The target is the plasmid stabilization system protein ParE from Cruoricaptor ignavus.

Target sequence: MDFSWKSIIRPSAYLDIEEAADYYFAIEPKLARRFIISFHKTVEKILVNPLGYEIKFSGKIRTVLVKNFPYKIYFVVMDETVVILAVLHAKSLREKRFLDL

Starting antibody Fv, numbered sequentially along each chain: VH: EVQLQQSGPELVKPGASVKMSCKASGYTFTSLYIHWNKQSHGKSLEWIGYIGSNPSNIGYNHKFKGKATLTVDKSSSTAYMDVRTLTSEDSAVYYCGRQVGTTIRYWGQGTTLTVSS VL: DVLMTQTPLSLPVSLGDQASISCRSSQTSPYDLIFLFFEWYLQKPGQSPKLLIYKASKRASGVPDRFSGSGSGTDFTLKISRVEAEDLGVYYCFQSFYEPSTFGGGTKLEIK

This is the structural model for those sequences.
């Protein structure tokens, strides 16, 4: 069995990334690129050992901060795939939807 | 209504420098980015750089670094571009544009620069 | 630098025709997100460029719905369902994700 982790980004998480990129572009154009690159690098780090991240919500959802940015990646591990559910500012109240345990 | 009024046409000799202006009206000149673009006759647009109302927020196309200098006077809501060591290759129409969101939403009328010996 | 390659360079049409203009970037971003910073501009003769489409597919305010944009990754398309005289001019694609921001070479939409 060939073993490697893969990632899938849900449509809602793509919208989160778009919102963050718009926000950073409005502050300074080059920050949007930096955010997306840091997001990518953080996902690559998740894929090394996704089960090594603590479950925080709903018995299955794990989080990690985007390197150098105040954003969290919310993900689950299913089969051999990391499913990215959301990308929210660390102070966002929208993560409360994951508290429904 | 946002308007960008650029300074008038310039006819200059090679080796000189020119400073052109872009005055914004219709909104407060705060938290704004002005982009500069060059269009040589019959050619495509070329992005020069941007400057924010906080002038430490500045970026240049590497092709224009050292050639063009962007500044801003917040009190007069005016952005400036200084182009130095002029050659005939600098002859072009230069546009300023105001960034809204991710786009260059509003464009000035252009400043025509002619460098002639 | 990201090269934006537009085709065709010239697009002769009859009024009422459908028109299609392509733009290809020489690279994309992680997760194919360059479309978020991809625009189409129209420059009519003697005028400044004007924003037509942003985020690859969204029409700017006041742009007629006969204009549509699409694309992702490196391949982007602008379509005009029924060309009108006011649509004539040079169309430029533009990306602002990578620095320097870069324009395509332009596509001239012209009669016949």
């Amino acid at each position: 069995m060939d073993f490697s982790w893969k990632s899938i980004i849900r449509p809602s998480a793509y919208l989160d990334i778009e919102e963050a990129a718009d926000y950073y572009f409005a502050i300074e154009p080059k920050l949007a690129r930096r955010f997306i690159i840091s997001f990518h690098k953080t996902v690559e780090k998740i894929l090394v050992n996704p089960l090594g991240y603590e479950i925080k919500f709903s018995g299955k959802i794990r989080t990690v901060l985007v390197k150098n940015f105040p954003y969290k990646i919310y993900f689950v591990v299913m089969d051999e795939t990391v499913v990215i559910l959301a990308v929210l500012h660390a102070k966002s109240l929208r993560e409360k939807r994951f508290l429904d345990l | 209504e946002v308007q960008l009024q650029q300074s008038g046409p310039e006819l200059v000799k090679p080796g000189a420098s020119v400073k052109m202006s872009c005055k914004a009206s219709g909104y407060t000149f705060t938290s704004l980015y002005i982009h500069w673009n060059k269009q040589s006759h019959g050619k495509s647009l070329e992005w020069i750089g941007y400057i924010g109302s906080n002038p430490s927020n500045i970026g240049y196309n590497h092709k224009f670094k050292g050639k063009a200098t962007l500044t801003v006077d917040k009190s007069s809501s005016t952005a400036y571009m200084d182009v130095r060591t002029l050659t005939s290759e600098d002859s072009a129409v230069y546009y300023c544009g105001r960034q809204v969101g991710t786009t260059i939403r509003y464009w000035g009328q252009g400043t025509t620069l002619t460098v002639s010996s | 630098d990201v090269l934006m390659t537009q085709t065709p360079l010239s697009l002769p049409v009859s009024l009422g025709d459908q028109a299609s203009i392509s733009c290809r970037s020489s690279q994309t971003s992680p997760y194919d997100l360059i479309f978020l910073f991809f625009e189409w501009y129209l420059q009519k003769p003697g005028q400044s460029p004007k924003l037509l489409i942003y985020k690859a597919s969204k029409r700017a305010s006041g742009v007629p719905d006969r204009f549509s944009g699409s694309g992702s990754g490196t391949d982007f398309t602008l379509k005009i369902s029924r060309v009108e005289a006011e649509d004539l001019g040079v169309y430029y694609c533009f990306q602002s994700f990578y620095e320097p921001s870069t324009f395509g070479g332009g596509t001239k939409l012209e009669i016949k």

All structures and outcomes here are computed predictions, untested by experiment.

We begin with light-chain Tyr31→His and Leu36→Tyr. Tyr31 rests against target Ile9, Phe39 and His40 and hydrogen-bonds to that histidine, while Leu36 lies against target Glu18. The predicted effect on affinity is detrimental, so the starting design remains the reference, the design we build on and compare against. The variant cannot be placed reliably on the target, leaving the cause unclear.

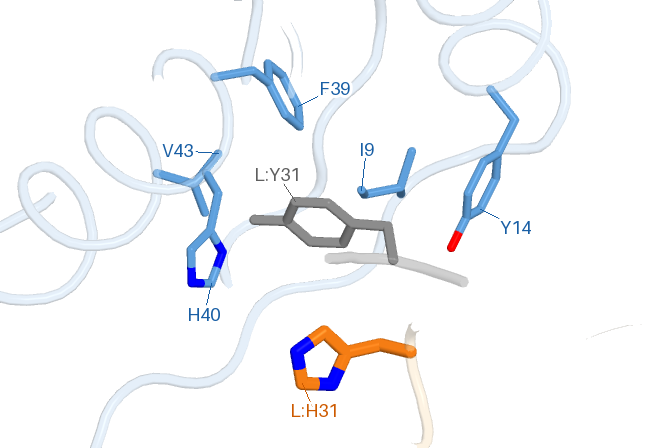
Light-chain Tyr31→His overlaid on the earlier pose, with the old side chain gray, the new one orange, and target residues, including Ile9, Phe39 and His40, blue. Dashes in these pictures mark polar contacts in a single prediction; only those that persist from model to model count as bonds in the text.

Heavy-chain Tyr33→Ile replaces a ring that contacts target Ile27, Glu28 and Pro29 and hydrogen-bonds to the Ile27 backbone. With this swap in place, predicted binding rises sharply, and the variant becomes the reference. Isoleucine only grazes the target, but heavy-chain Asn57 takes over the backbone bond. Removing the bulky ring may let the neighboring loop settle closer.

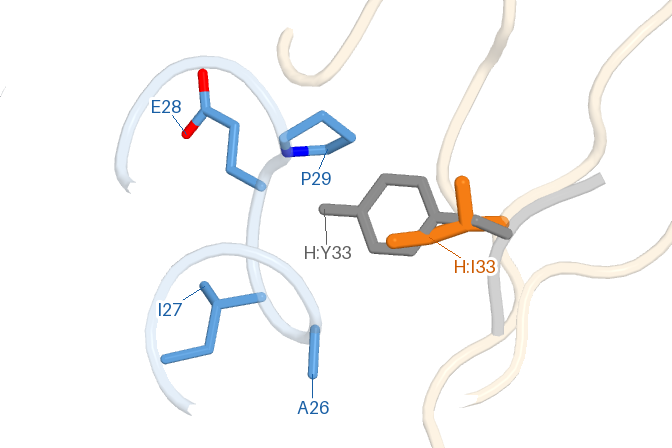
Heavy-chain Tyr33→Ile beside target Ala26, Ile27, Glu28 and Pro29.

Heavy-chain Gly101 brushes target Phe25 and Ala26, and light-chain Lys58 just reaches target Glu18. If we introduce Gly101→Lys and Lys58→Arg, we see tighter modeled binding, and both carry forward. Lys101 still makes little contact, but Arg58 forms a salt bridge with Glu18, against which light-chain Lys55 now also packs. Arginine's long reach plausibly helps, although neither swap is isolated.

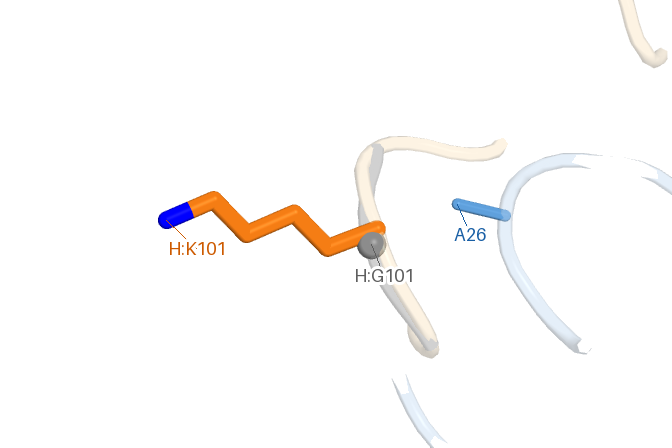
Heavy-chain Gly101→Lys beside target Ala26.

The next variant pairs heavy-chain Gln99→Pro with light-chain Tyr31→Trp. Gln99 lies against target Phe25 and hydrogen-bonds to its backbone; Tyr31 meets target Ile9, Phe39 and His40. The pair seems to hurt predicted binding and is dropped. Tryptophan keeps the His40 bond and trades Phe39 for target Val43, while proline loses steady contact. Proline's inability to donate a hydrogen bond may matter, but either swap could be responsible.

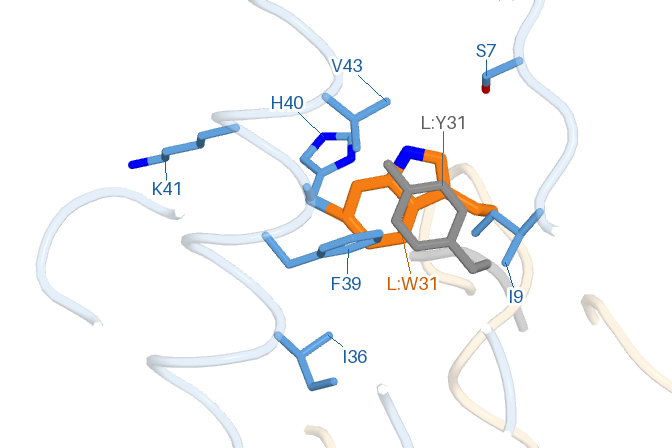
Light-chain Tyr31→Trp near target Ile9, Phe39, His40 and Val43.

Modeled next are light-chain Tyr31→Glu, at the target His40 contact, and light-chain Phe97→Leu, where the ring lies against target Arg33 and Ile36. Together they appear to impair predicted binding, so the reference stands. Glutamate makes only glancing contacts, while leucine retains Ile36 and exchanges packing on Arg33 for a backbone hydrogen bond. Losing both rings may loosen the fit along this helix.

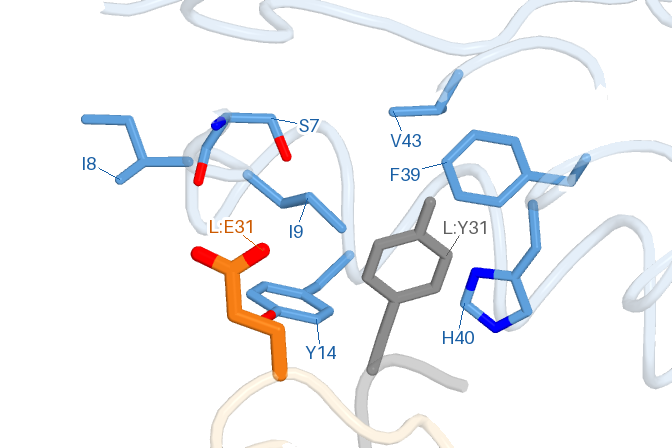
Light-chain Tyr31→Glu near target Ser7, Ile8, Ile9 and Tyr14.

Heavy-chain Tyr50→Glu and light-chain Phe37→Leu replace rings that touch, respectively, target Pro29 and target Phe25, Ala32 and Ile36. Predicted affinity is severely compromised, and neither is kept. No dependable pose emerges, so lost nonpolar packing is only a possible explanation.

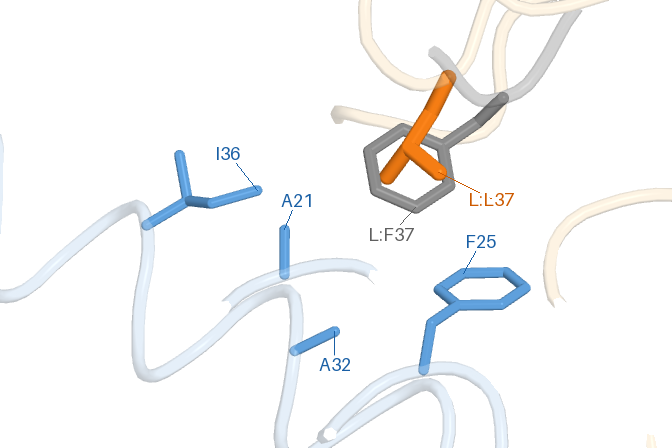
Light-chain Phe37→Leu with target Ala21, Phe25, Ala32 and Ile36.

Heavy-chain Ser56→Tyr enlarges a residue that skims target Glu28. Essentially no effect on affinity is predicted, and serine stays. The tyrosine finds no lasting contact, which suggests that its extra surface goes unused.

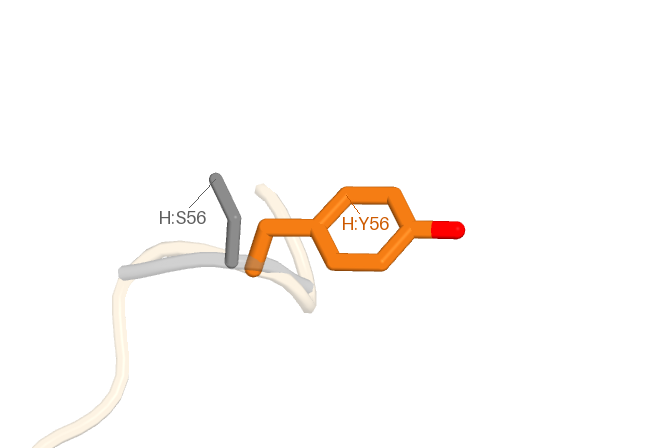
Heavy-chain Ser56→Tyr, with no target residue close enough to draw.

Heavy-chain Thr102→Tyr alters a small side chain nestled against target Asp22 and Phe25. With tyrosine in place, computed binding falls steeply, so threonine is retained. The ring touches the same residues, but light-chain Phe37 loses target Ile36, and light-chain Lys55 loses its packing and salt bridge with target Glu18. The added bulk probably displaces the light chain from its partners.

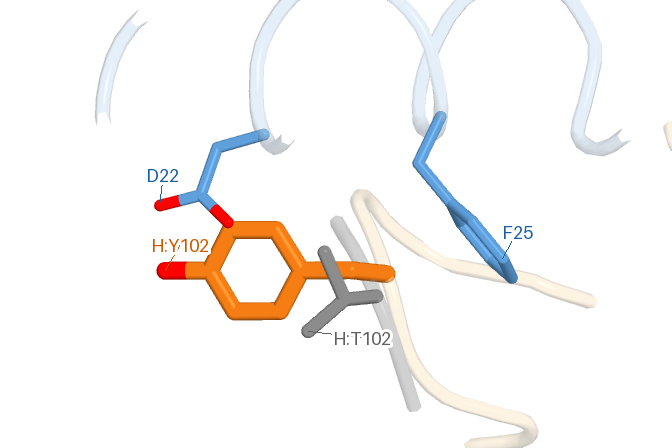
Heavy-chain Thr102→Tyr beside target Asp22 and Phe25.

Heavy-chain Thr102→Ala instead shrinks the side chain facing target Asp22 and Phe25. If we introduce it, we see looser predicted binding and again keep threonine. Alanine reaches Phe25 but not Asp22. Taken with the tyrosine result, this suggests a small space that threonine fills well.

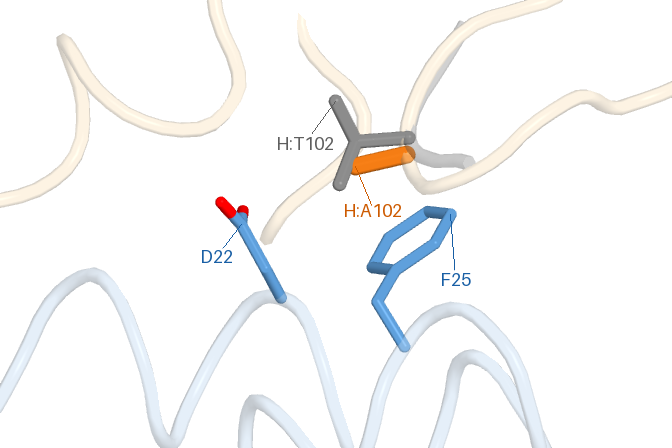
Heavy-chain Thr102→Ala beside target Asp22 and Phe25.

Now consider heavy-chain Asn57→His with light-chain Leu36→Lys. Asn57 bonds to the target Ile27 backbone and touches target Glu28; Leu36 leans on target Glu18. This variant seems to hurt modeled binding and is set aside. Histidine preserves its predecessor's contacts and lysine adds a salt bridge to Glu18, yet light-chain Leu33 and Phe37 lose target Tyr14 and Ala32, respectively. A new charge pair may not repay packing lost elsewhere.

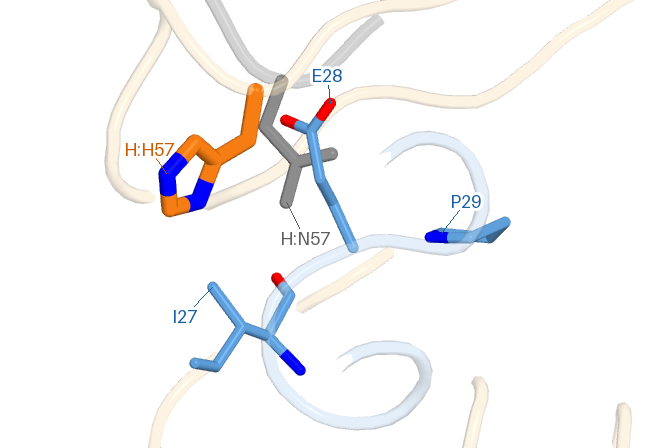
Heavy-chain Asn57→His beside target Ile27, Glu28 and Pro29.

Here light-chain Tyr31→Glu is modeled alone, removing the ring from target Ile9, Phe39 and His40. It appears to leave predicted binding about the same, and the reference is unchanged. Glutamate touches Ile9 and Phe39 and hydrogen-bonds to His40, so the ring seems dispensable. The earlier paired loss therefore probably arises from light-chain Phe97→Leu or from the combination.

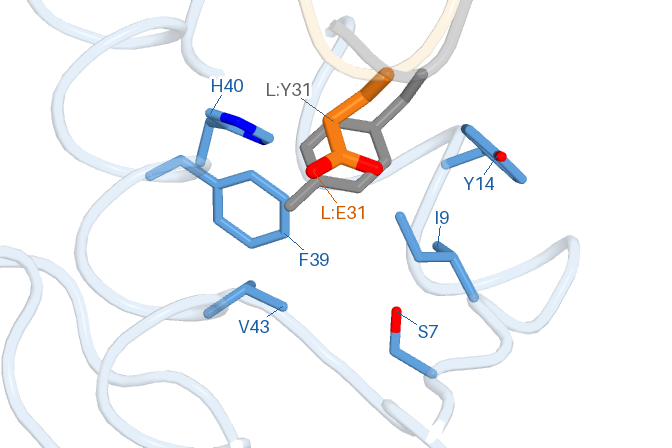
Light-chain Tyr31→Glu near target Ile9, Phe39 and His40.

Light-chain Tyr31→Lys brings the opposite charge to the same patch around target His40. Computed affinity is compromised, and tyrosine stays. Lysine holds no stable contact, although nearby light-chain residues gain some. Unlike tyrosine and glutamate, its charged side chain cannot accept a hydrogen bond from histidine, which may explain the difference.

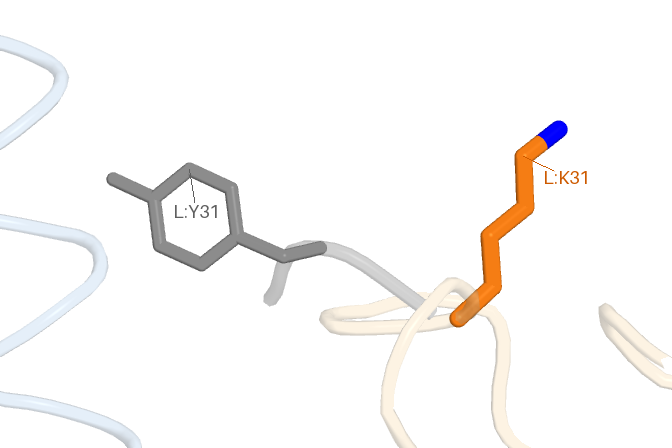
Light-chain Tyr31→Lys, with the old binder overlaid on the new pose and no target residue near enough to draw.

Heavy-chain Gly59→Thr changes a residue that grazes target Lys30, while the accompanying light-chain Phe37→Asn changes the ring against target Phe25, Ala32 and Ile36. The predicted effect is strongly detrimental, and both are discarded. Threonine packs against Lys30, but asparagine retains only Phe25, and light-chain Pro30 and Tyr31 also lose packing. A small polar amide probably suits this hydrophobic patch poorly, though the swaps are not separated.

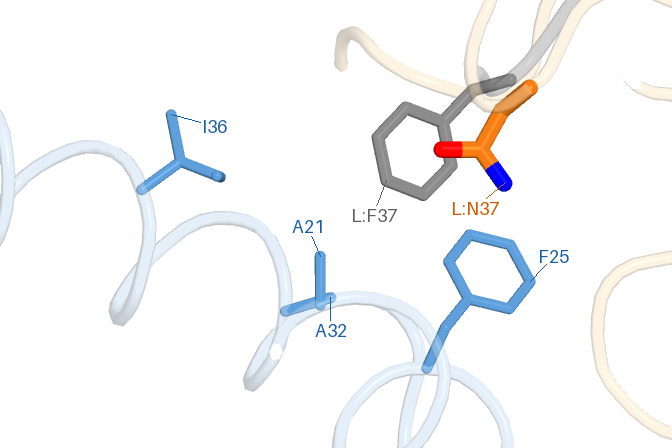
Light-chain Phe37→Asn with target Ala21, Phe25, Ala32 and Ile36.

Light-chain Ile34→Leu moves the branch point of a side chain that has no sustained target contact. With leucine in place, predicted binding rises, and this variant becomes the reference. Leucine makes no steady contact either, although heavy-chain Tyr50 gains packing against target Glu28. Local contacts do not explain the gain; an effect on loop shape is possible.

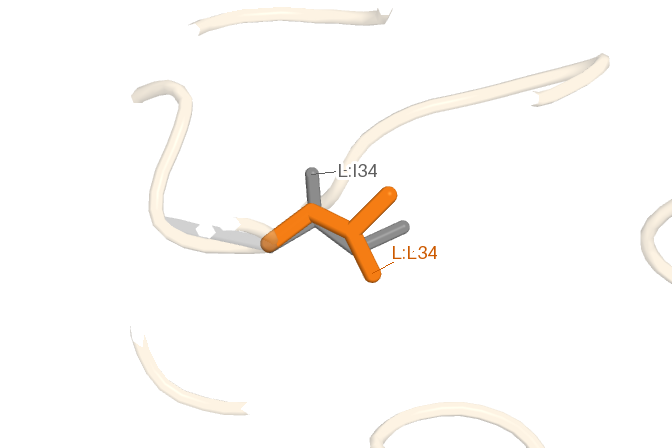
Light-chain Ile34→Leu, with no target residue close enough to draw.

On this new reference, light-chain Tyr31→Glu again replaces the ring against target Ile9, Phe39 and His40. If we introduce it, we see roughly steady modeled binding, and the swap is not adopted. Glutamate contacts Phe39 and His40 and keeps the hydrogen bond, supporting the idea that this bond matters more than the ring.

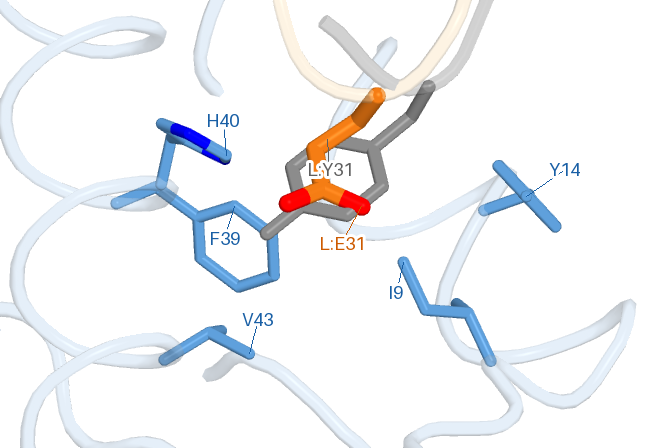
Light-chain Tyr31→Glu near target Ile9, Tyr14, Phe39 and His40.

Heavy-chain Lys101→Arg exchanges positive side chains at a position that lightly touches target Phe25 and Ala26. The swap seems binding-neutral in the prediction, so lysine remains. Arginine makes the same faint contacts, apparently finding no acidic partner.

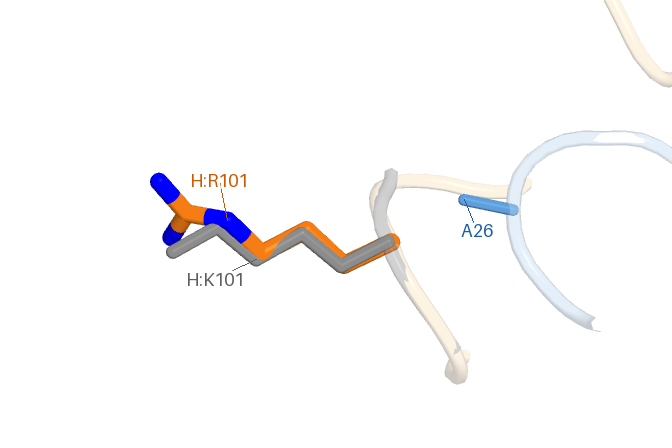
Heavy-chain Lys101→Arg beside target Ala26.

Heavy-chain Tyr50→Glu and Thr102→Trp are modeled together. Tyr50 rests on target Glu28 and Pro29, and Thr102 on target Asp22 and Phe25. The pair appears to impair predicted binding greatly and is rejected. No reliable pose is obtained, so repulsion from Glu28 and crowding by tryptophan remain conjectures.

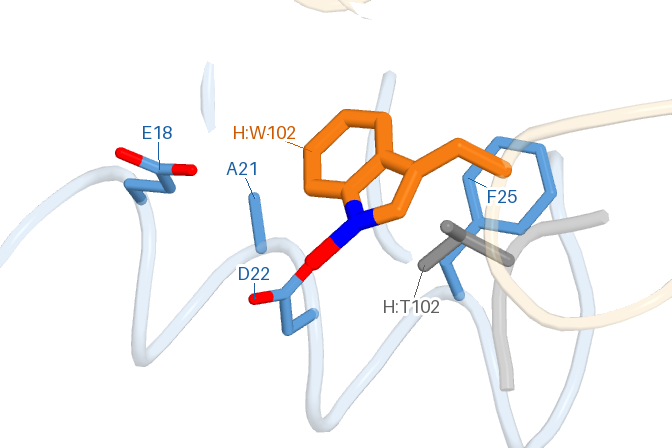
Heavy-chain Thr102→Trp with target Glu18, Ala21, Asp22 and Phe25.

The best design carries heavy-chain Tyr33→Ile and Gly101→Lys with light-chain Ile34→Leu and Lys58→Arg. It is predicted to bind far better than the starting design, with a confidently modeled interface.

Final sequence: VH: EVQLQQSGPELVKPGASVKMSCKASGYTFTSLIIHWNKQSHGKSLEWIGYIGSNPSNIGYNHKFKGKATLTVDKSSSTAYMDVRTLTSEDSAVYYCGRQVKTTIRYWGQGTTLTVSS VL: DVLMTQTPLSLPVSLGDQASISCRSSQTSPYDLLFLFFEWYLQKPGQSPKLLIYKASRRASGVPDRFSGSGSGTDFTLKISRVEAEDLGVYYCFQSFYEPSTFGGGTKLEIK

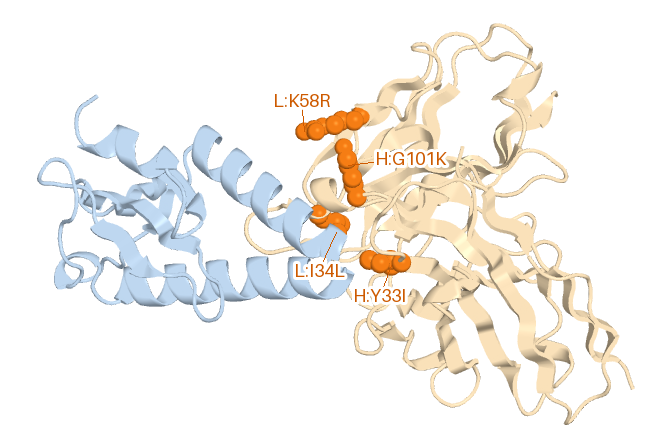
The final complex, with the target pale blue, the binder pale orange, and side chains that differ from the start as orange spheres.

The predictions favor a binder that covers the target's nonpolar helical surface. Light-chain Phe37 spans target Phe25, Ala32 and Ile36, supported at Ile36 by light-chain Leu33 and Phe97. Both rings seem worth keeping, although each is replaced only in paired swaps. Near target His40, light-chain position 31 favors a hydrogen-bond acceptor such as tyrosine or glutamate. Target Glu18 and Asp22 suit positive partners, with light-chain Lys55 bridging to both and light-chain Arg58 to Glu18.

On the heavy chain, the favored arrangement has the amides of Gln99 and Asn57 bonding to the target backbone at Phe25 and Ile27, and the Tyr50 ring covering target Glu28 and Pro29. Moderate size is preferred at heavy-chain positions 33 and 102, with isoleucine and threonine respectively. The predictions argue against large rings at those two positions, alanine at heavy-chain 102, lysine at light-chain 31, and swaps that gain a contact while disturbing the surrounding nonpolar packing.